The target is a thioredoxin family protein from Corynebacterium.

Target sequence: MKQVELMVRATCGSCERVAAQIAPVVEQCGAQLTLVDVDASPSLNAEFGDRVPVVVIDGEEFACWEVDNADLAEALSE

Starting binder: DILVELAEAADLEALARLARALAREAKRNGSVEGYTKRSLREIMSRILRINREKGYMEGPHEDISREIFRNLNRVIRAVR

Folding the sequences together gives this model.
Amino acid sequence: MKQVELMVRATCGSCERVAAQIAPVVEQCGAQLTLVDVDASPSLNAEFGDRVPVVVIDGEEFACWEVDNADLAEALSE
Amino acid sequence: DILVELAEAADLEALARLARALAREAKRNGSVEGYTKRSLREIMSRILRINREKGYMEGPHEDISREIFRNLNRVIRAVR
């Protein structure tokens, strides 16, 4: 089961957009989706904060600010 | 870097054309001359800061900004 983390901030319109966009794809592919607030961790903020939302698959960054749903589905089916 | 310069100039159509061309090159070759994952990550971060400051990532420019980033994300995944 692949683990998809979406790095977000609490007040972030693009984060809400991407979360809503990818949730059905992640579910359909049988993967797990977790939203991670980068402001809860100085190290997460330093790595991802300027580029939220960031999609991370099994610990590897996949996309920032936007993602193509077909690209995501392909990556989750590997 | 030309990607950053186009973002600073607010020439989003030119930026979109370049992002598409780079994504095609990355798909064909598995690399894009002059770019690494590190340099592209830095470039994309700078573009996001510029676009947030100017407000281009919302409203009438949202769709083209999303296209730009879909293609840049394809480039960064393909390069080293």

All structures and binding changes here are computed predictions, not measurements.

The first step is E25R, in the binder's second helix, where Glu25 has no lasting contact with the target. Does predicted binding go up, go down or stay flat?

Up, and the variant becomes the working design. Arg25 makes no lasting contact either, so contacts don't explain the gain. The charge reversal may suit this acidic target from a distance.

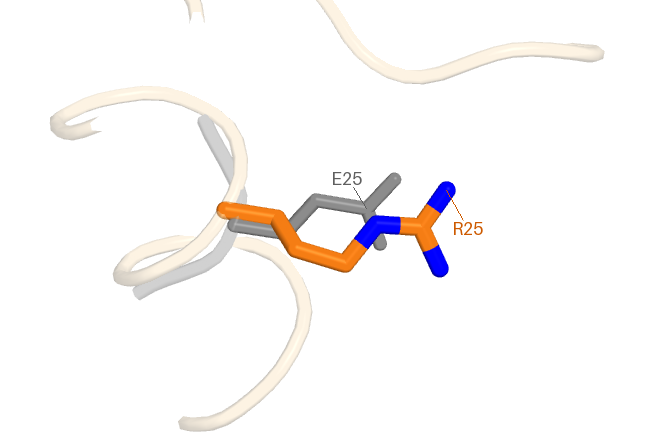
E25R, with no target residue near enough to draw; close-ups show old side chains in gray, new ones in orange and target residues in blue. Each close-up shows one of several predicted models, with close polar atoms joined by dashes; the description keeps to bonds found in a majority of the models.

In the binder's third helix, Ser45 rests against the target's Arg51; in the fourth, Ser65 rests against the target's Trp65. What is the verdict on S45K+S65T?

Predicted to be detrimental, so both mutations are dropped. Both contacts persist, and Lys45 also reaches the target's Asp50. A positive charge beside Arg51 may be unwelcome, though Thr65 could also be responsible.

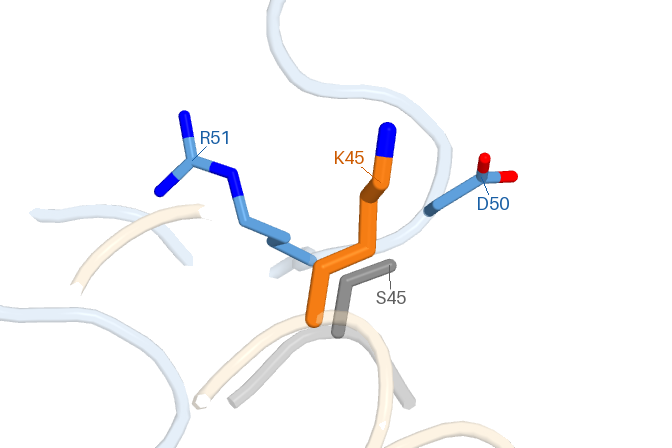
S45K beside the target's Asp50 and Arg51.

E62K+R66P+F69L+R74S alters the fourth helix. Glu62 forms a salt bridge with the target's Arg17, and Arg74 with its Asp68 and Asp71. Phe69 lies against its Cys64 and Trp65, while Arg66 touches Arg17 and Trp65, hydrogen-bonds to Gln21 and pairs with Glu66. Does this undermine the working design?

Yes, severely in the prediction, which finds no reliable binding arrangement. Lost charge pairs and a helix-disrupting proline are plausible causes.

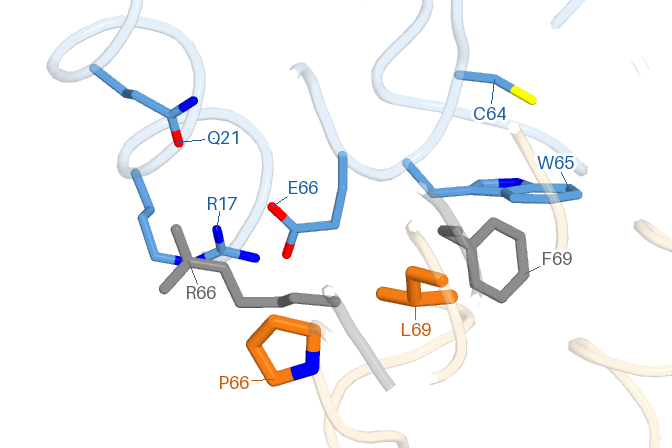
R66P+F69L with the target's Arg17, Gln21, Cys64, Trp65 and Glu66.

Is there any benefit from R41G+R49S+R52Q+F69Y? Besides Phe69, it replaces third-helix arginines: Arg41 pairs with the target's Glu61 and leans on Arg51 despite their like charges, while Arg49 and Arg52 only graze its Asp50.

None. It is a major predicted liability, with no convincing complex. Glycine cannot make the salt bridge, and tyrosine's hydroxyl may fit poorly at a nonpolar contact.

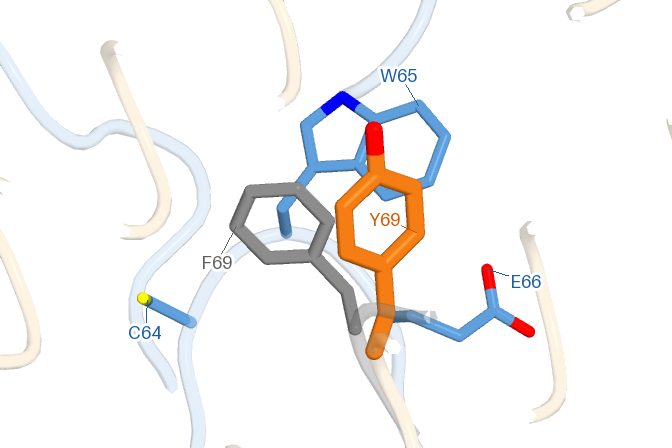
F69Y near the target's Cys64, Trp65 and Glu66.

Next is R41D+M57I+S65V+N73W. Arg41 pairs with the target's Glu61, and both Ser65 and the loop residue Met57 touch its Trp65. Asn73, in the fourth helix, meets the target's Ala63 and hydrogen-bonds to the backbone of Cys64 and Glu66. Up, down or flat?

Predicted binding is far down, and the binder's placement is uncertain. Asp41 would likely repel Glu61, and bulky tryptophan is unlikely to reproduce asparagine's hydrogen bonds.

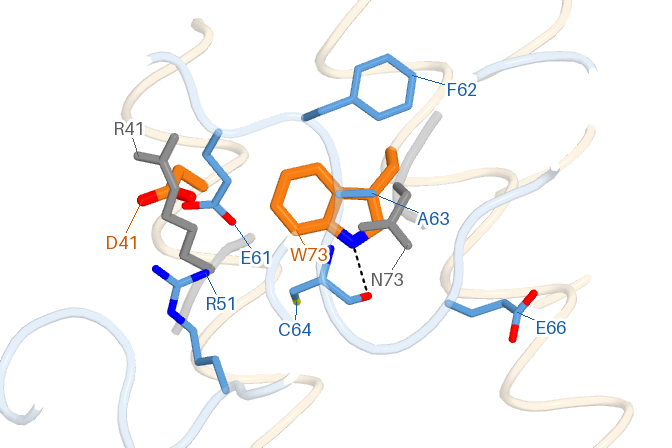
N73W+R41D with the target's Arg51, Glu61 to Cys64, and Glu66.

What is the verdict on R41K+L48A+R66F+F69L? Leu48, in the third helix, touches the target's Arg51 and Trp65. Arg41 pairs with its Glu61, Arg66 with its Glu66, and Phe69 covers Cys64 and Trp65.

Highly detrimental, the model predicts. Lys41 keeps the salt bridge, but Ala48 and Leu69 touch only Trp65, and Phe66 only Glu66. The binder's Asn51 gains a Trp65 contact, while its Glu62, Ser65 and Arg70 lose contacts. Reduced packing and lost polar bonds probably both contribute.

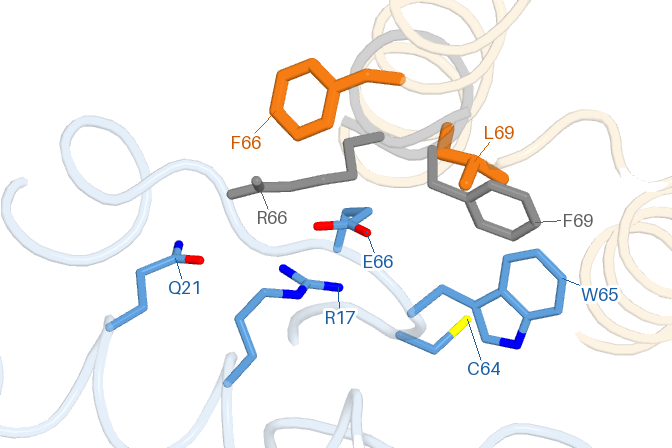
R66F+F69L with the target's Arg17, Gln21, Cys64, Trp65 and Glu66.

Does E33A+R41Y+S45A+V75A undermine the working design? Arg41 and Ser45 both touch the target's Arg51, and Arg41 pairs with Glu61. The binder's Glu33, in a loop, and Val75, in the fourth helix, have no regular target partner.

Yes, predicted binding falls sharply. Ala45 still meets Arg51, but Tyr41 touches Glu61 without a salt bridge, a likely cost. The binder's Glu62 and Arg66 also lose the target's Arg17, and Ser65 loses Trp65.

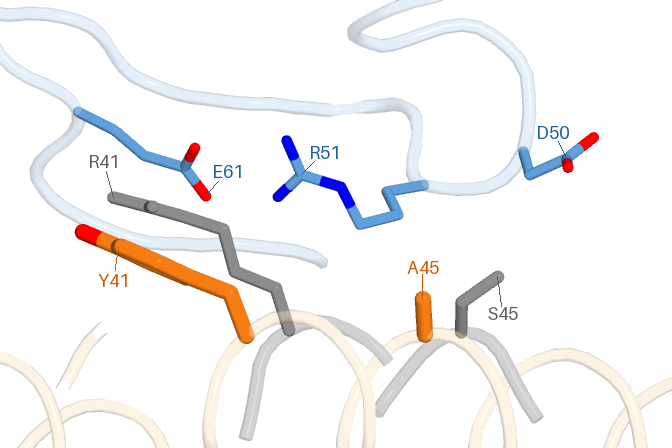
R41Y+S45A beside the target's Asp50, Arg51 and Glu61.

Met44, in the third helix, rests against the target's Cys64, while Ile76, in the fourth, makes no persistent contact. Any benefit from M44Q+I76T?

Yes, a predicted benefit, and both mutations join the working design. Gln44 keeps the Cys64 contact, Thr76 stays out of the interface, and Arg41 now lies against the target's Glu61 as well as pairing with it. Glutamine may suit these polar surroundings, but neither mutation is tested alone.

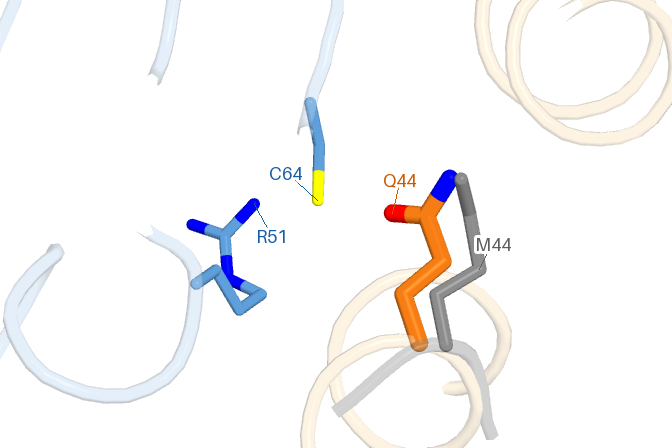
M44Q near the target's Arg51 and Cys64.

R41K+S45R+L48F+R74K changes the binder residues touching the target's Arg51, along with Arg74, which bridges its Asp68 and Asp71. Up, down or flat?

Steeply down in the prediction. Phe48 keeps leucine's partners, but Lys41 disengages, Lys74 holds only Asp68, and Arg45 puts a like charge against Arg51. The binder's Gln44, Glu62 and Arg66 lose interactions too. Crowding and repulsion around Arg51 may shift the binder.

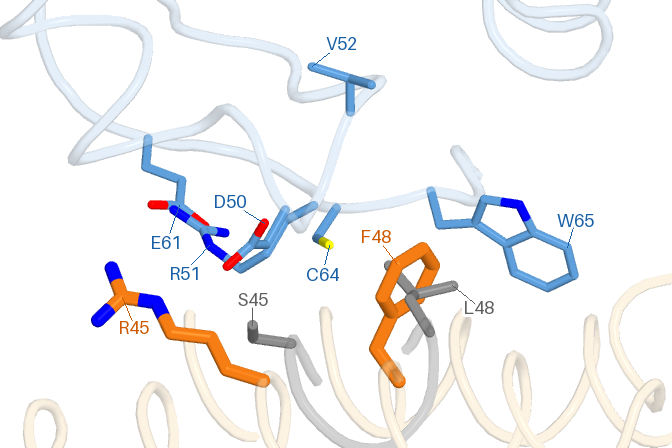
L48F+S45R with target residues including Asp50, Arg51, Glu61 and Trp65.

What is the verdict on R41I+L48I+E62D+S65A? Arg41 and Glu62 form salt bridges with the target's Glu61 and Arg17, respectively, while Leu48 and Ser65 touch its Trp65.

Predicted to be very detrimental. Ile48 preserves its contacts, but Ile41 touches only Arg51, Asp62 and Ala65 fall away from the target, and Phe69 loses Cys64. Aspartate keeps the charge but may be too short to reach Arg17.

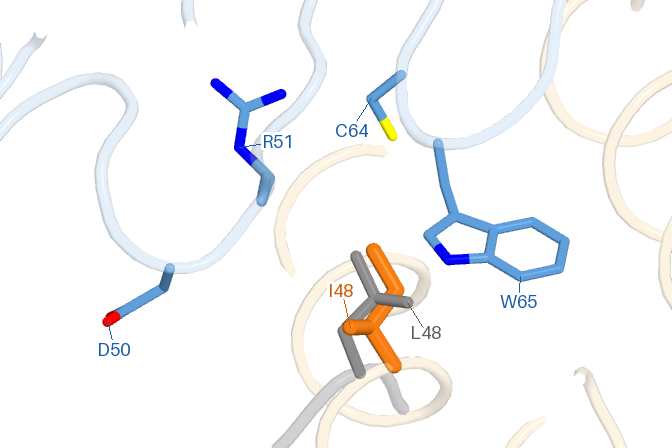
L48I with the target's Asp50, Arg51, Cys64 and Trp65.

Every binder residue replaced in M57Y+S65L+R66F+F69D touches the target's Trp65. Does this step undermine the working design?

Yes, predicted binding is much poorer, with no dependable docking. Aspartate is probably a poor substitute for a ring against tryptophan, and Phe66 cannot supply arginine's polar bonds.

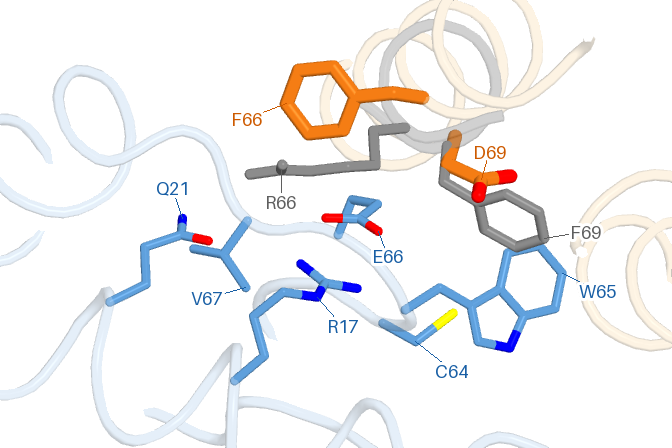
R66F+F69D with the target's Arg17, Gln21 and Cys64 to Val67.

Any benefit from R41Y+R49N+E62Y+F69E? Arg41 and Glu62 pair with the target's Glu61 and Arg17, Phe69 covers its Cys64 and Trp65, and Arg49 now lacks a stable partner.

None. The predicted loss is large, and no trustworthy complex emerges. Removing salt bridges while putting a charge at a nonpolar contact likely costs too much.

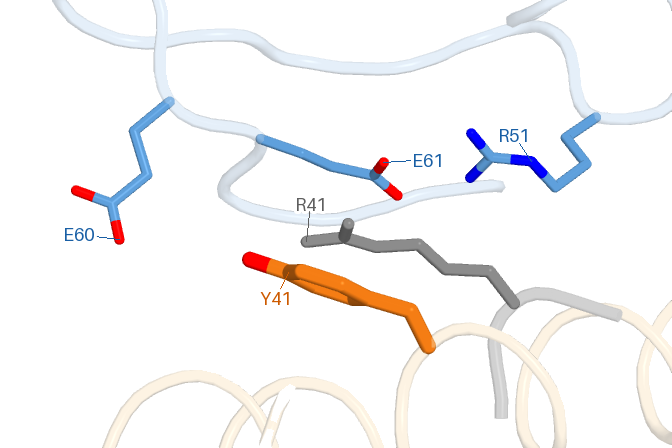
R41Y beside the target's Arg51, Glu60 and Glu61.

In K27A+E33P+S45A+H61Y, only Ser45 starts in steady contact with the target, at Arg51. The binder's Lys27 is in the second helix, Glu33 in a loop and His61 in the fourth helix. Up, down or flat?

Up in the prediction, and all these mutations carry forward. Ala45 still touches Arg51 and the others gain no partners, so contacts leave the improvement unexplained. Alanine may steady the helix and proline the loop. S45A also appeared in an earlier unfavorable variant, so its own effect is unknown.

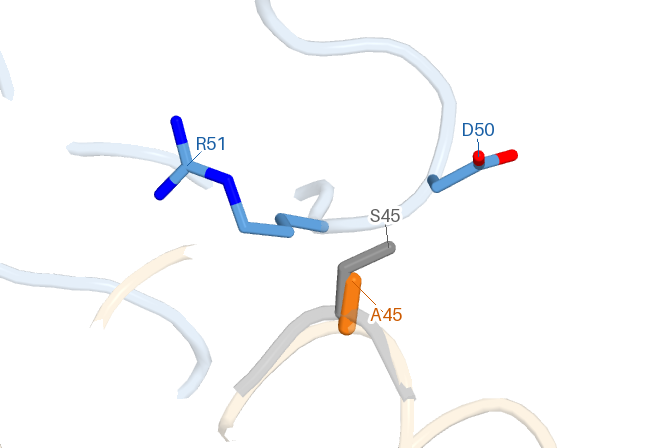
S45A beside the target's Asp50 and Arg51.

The binder's Arg66 touches the target's Arg17 and Trp65, hydrogen-bonds to Gln21 and pairs with Glu66. What is the verdict on R66T?

Strongly detrimental to predicted binding. Thr66 merely touches Glu66, and the binder's Arg70 trades its packing against Glu66 for a salt bridge with Asp68. This lone mutation suggests that arginine's reach and charge outweigh any repulsion from Arg17.

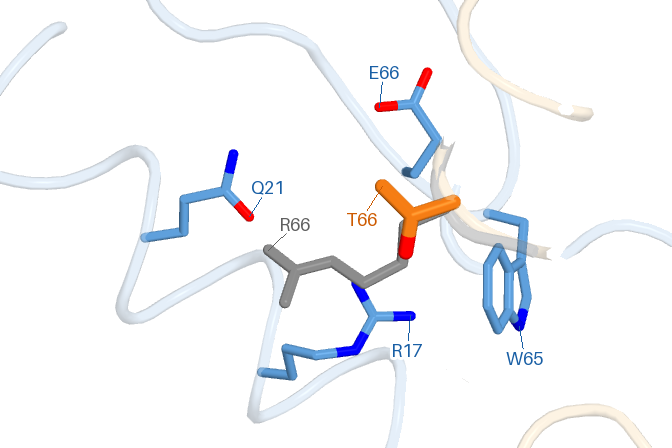
R66T with the target's Arg17, Gln21, Trp65 and Glu66.

Does R41L+A45L+N73V+R77Q undermine the working design? Arg41 and Ala45 meet the target's Arg51, and Asn73 bonds to its backbone. Arg77, in the fourth helix, lies against the target's Phe62, hydrogen-bonds to that residue's backbone and pairs with Asp71.

Yes, heavily in the prediction, which cannot place the binder with confidence. Valine's side chain cannot hydrogen-bond, and neither Leu41 nor Gln77 can form a salt bridge, which probably weakens the hold on the target's strand.

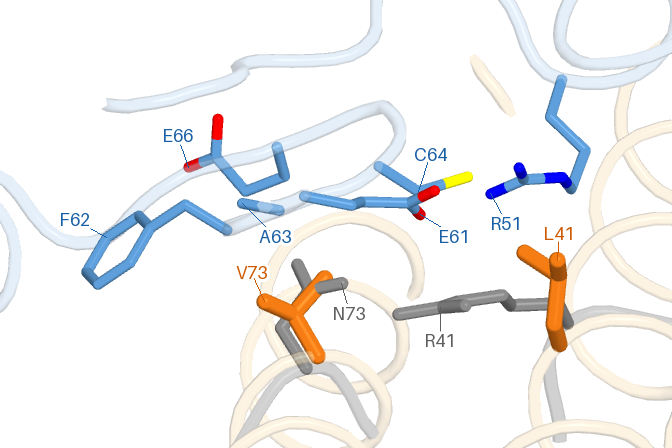
R41L+N73V overlaid on the working design's pose, with the target's Arg51, Glu61 to Cys64, and Glu66.

Phe69 covers the target's Cys64 and Trp65, while neighboring Arg70 pairs with its Glu66 and touches Asp68. Any benefit from F69A+R70H?

None; it is a serious predicted liability. Ala69 touches only Glu66, and His70 meets Glu66, Val67 and Asp68 without a salt bridge. The binder's Met57 slides from Trp65 to Glu66, and its Glu62 and Ser65 lose their partners. Removing the phenyl ring may let the interface slip.

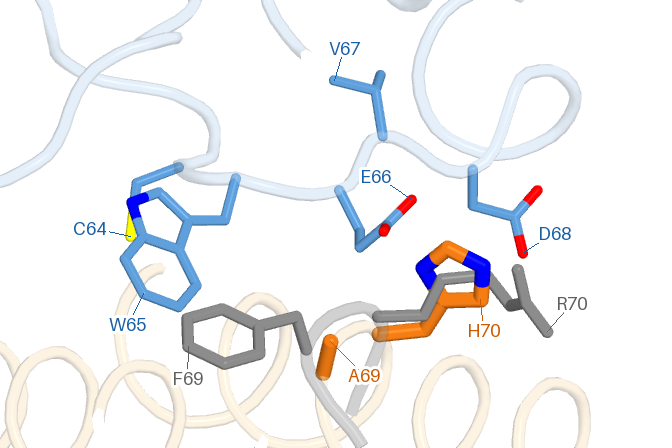
R70H+F69A with the target's Cys64 to Asp68.

R41K+A45V+R66N+R70Q replaces Arg41 and Ala45, beside the target's Arg51, and the arginines that pair with its Glu66. Up, down or flat?

Predicted binding is far down. Lys41 keeps the Glu61 bridge and Val45 touches Arg51, but Asn66 and Gln70 only rest against Glu66 and Asp68, respectively. The binder's Arg49 gains Asp50 and Arg52 gains Trp65, while Leu48, Glu62 and Ser65 lose contacts. Leaving Glu66 without these positive partners is a likely cause.

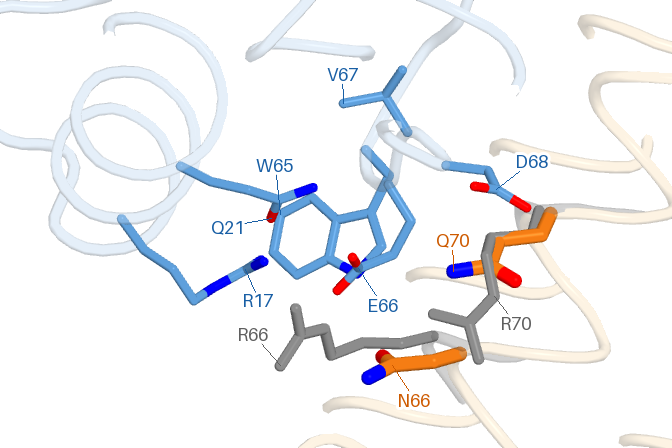
R66N+R70Q with the target's Arg17, Gln21 and Trp65 to Asp68.

The best design carries E25R+K27A+E33P+M44Q+S45A+H61Y+I76T. It is predicted to bind far better than the start, with a confidently modelled interface.

Final binder: DILVELAEAADLEALARLARALARRAARNGSVPGYTKRSLREIQARILRINREKGYMEGPYEDISREIFRNLNRVTRAVR

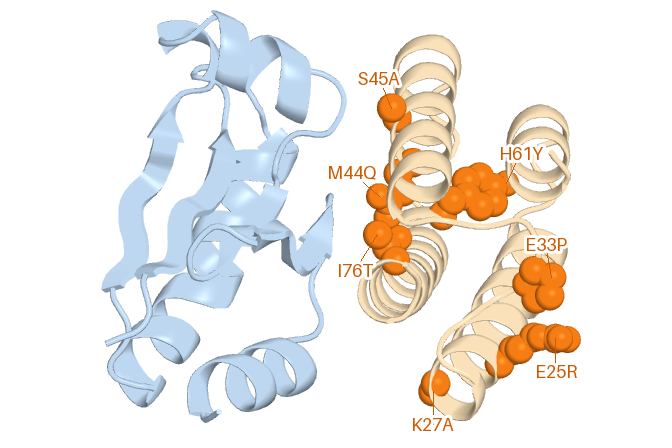
The final complex, with the target in pale blue, the binder in pale orange and side chains that differ from the start as orange spheres.

The predictions favor a binder that surrounds the target's Trp65 with Leu48, Met57, Ser65 and Phe69, and meets its acidic residues with arginines: Arg41 for Glu61, Arg66 and Arg70 for Glu66, Arg74 for Asp68 and Asp71, and Arg77 for Asp71. They also favor a glutamate at binder position 62 to reach the target's Arg17, an asparagine at 73 for backbone hydrogen bonds, glutamine at 44 and a small residue at 45. The evidence is clearest for Arg66, since the other interface positions change only in groups.

The predictions argue against shortening or neutralizing the salt-bridging side chains, replacing Phe69, or adding bulk or positive charge at binder position 45. The favored steps keep the existing contacts and make modest substitutions at the interface or changes outside it.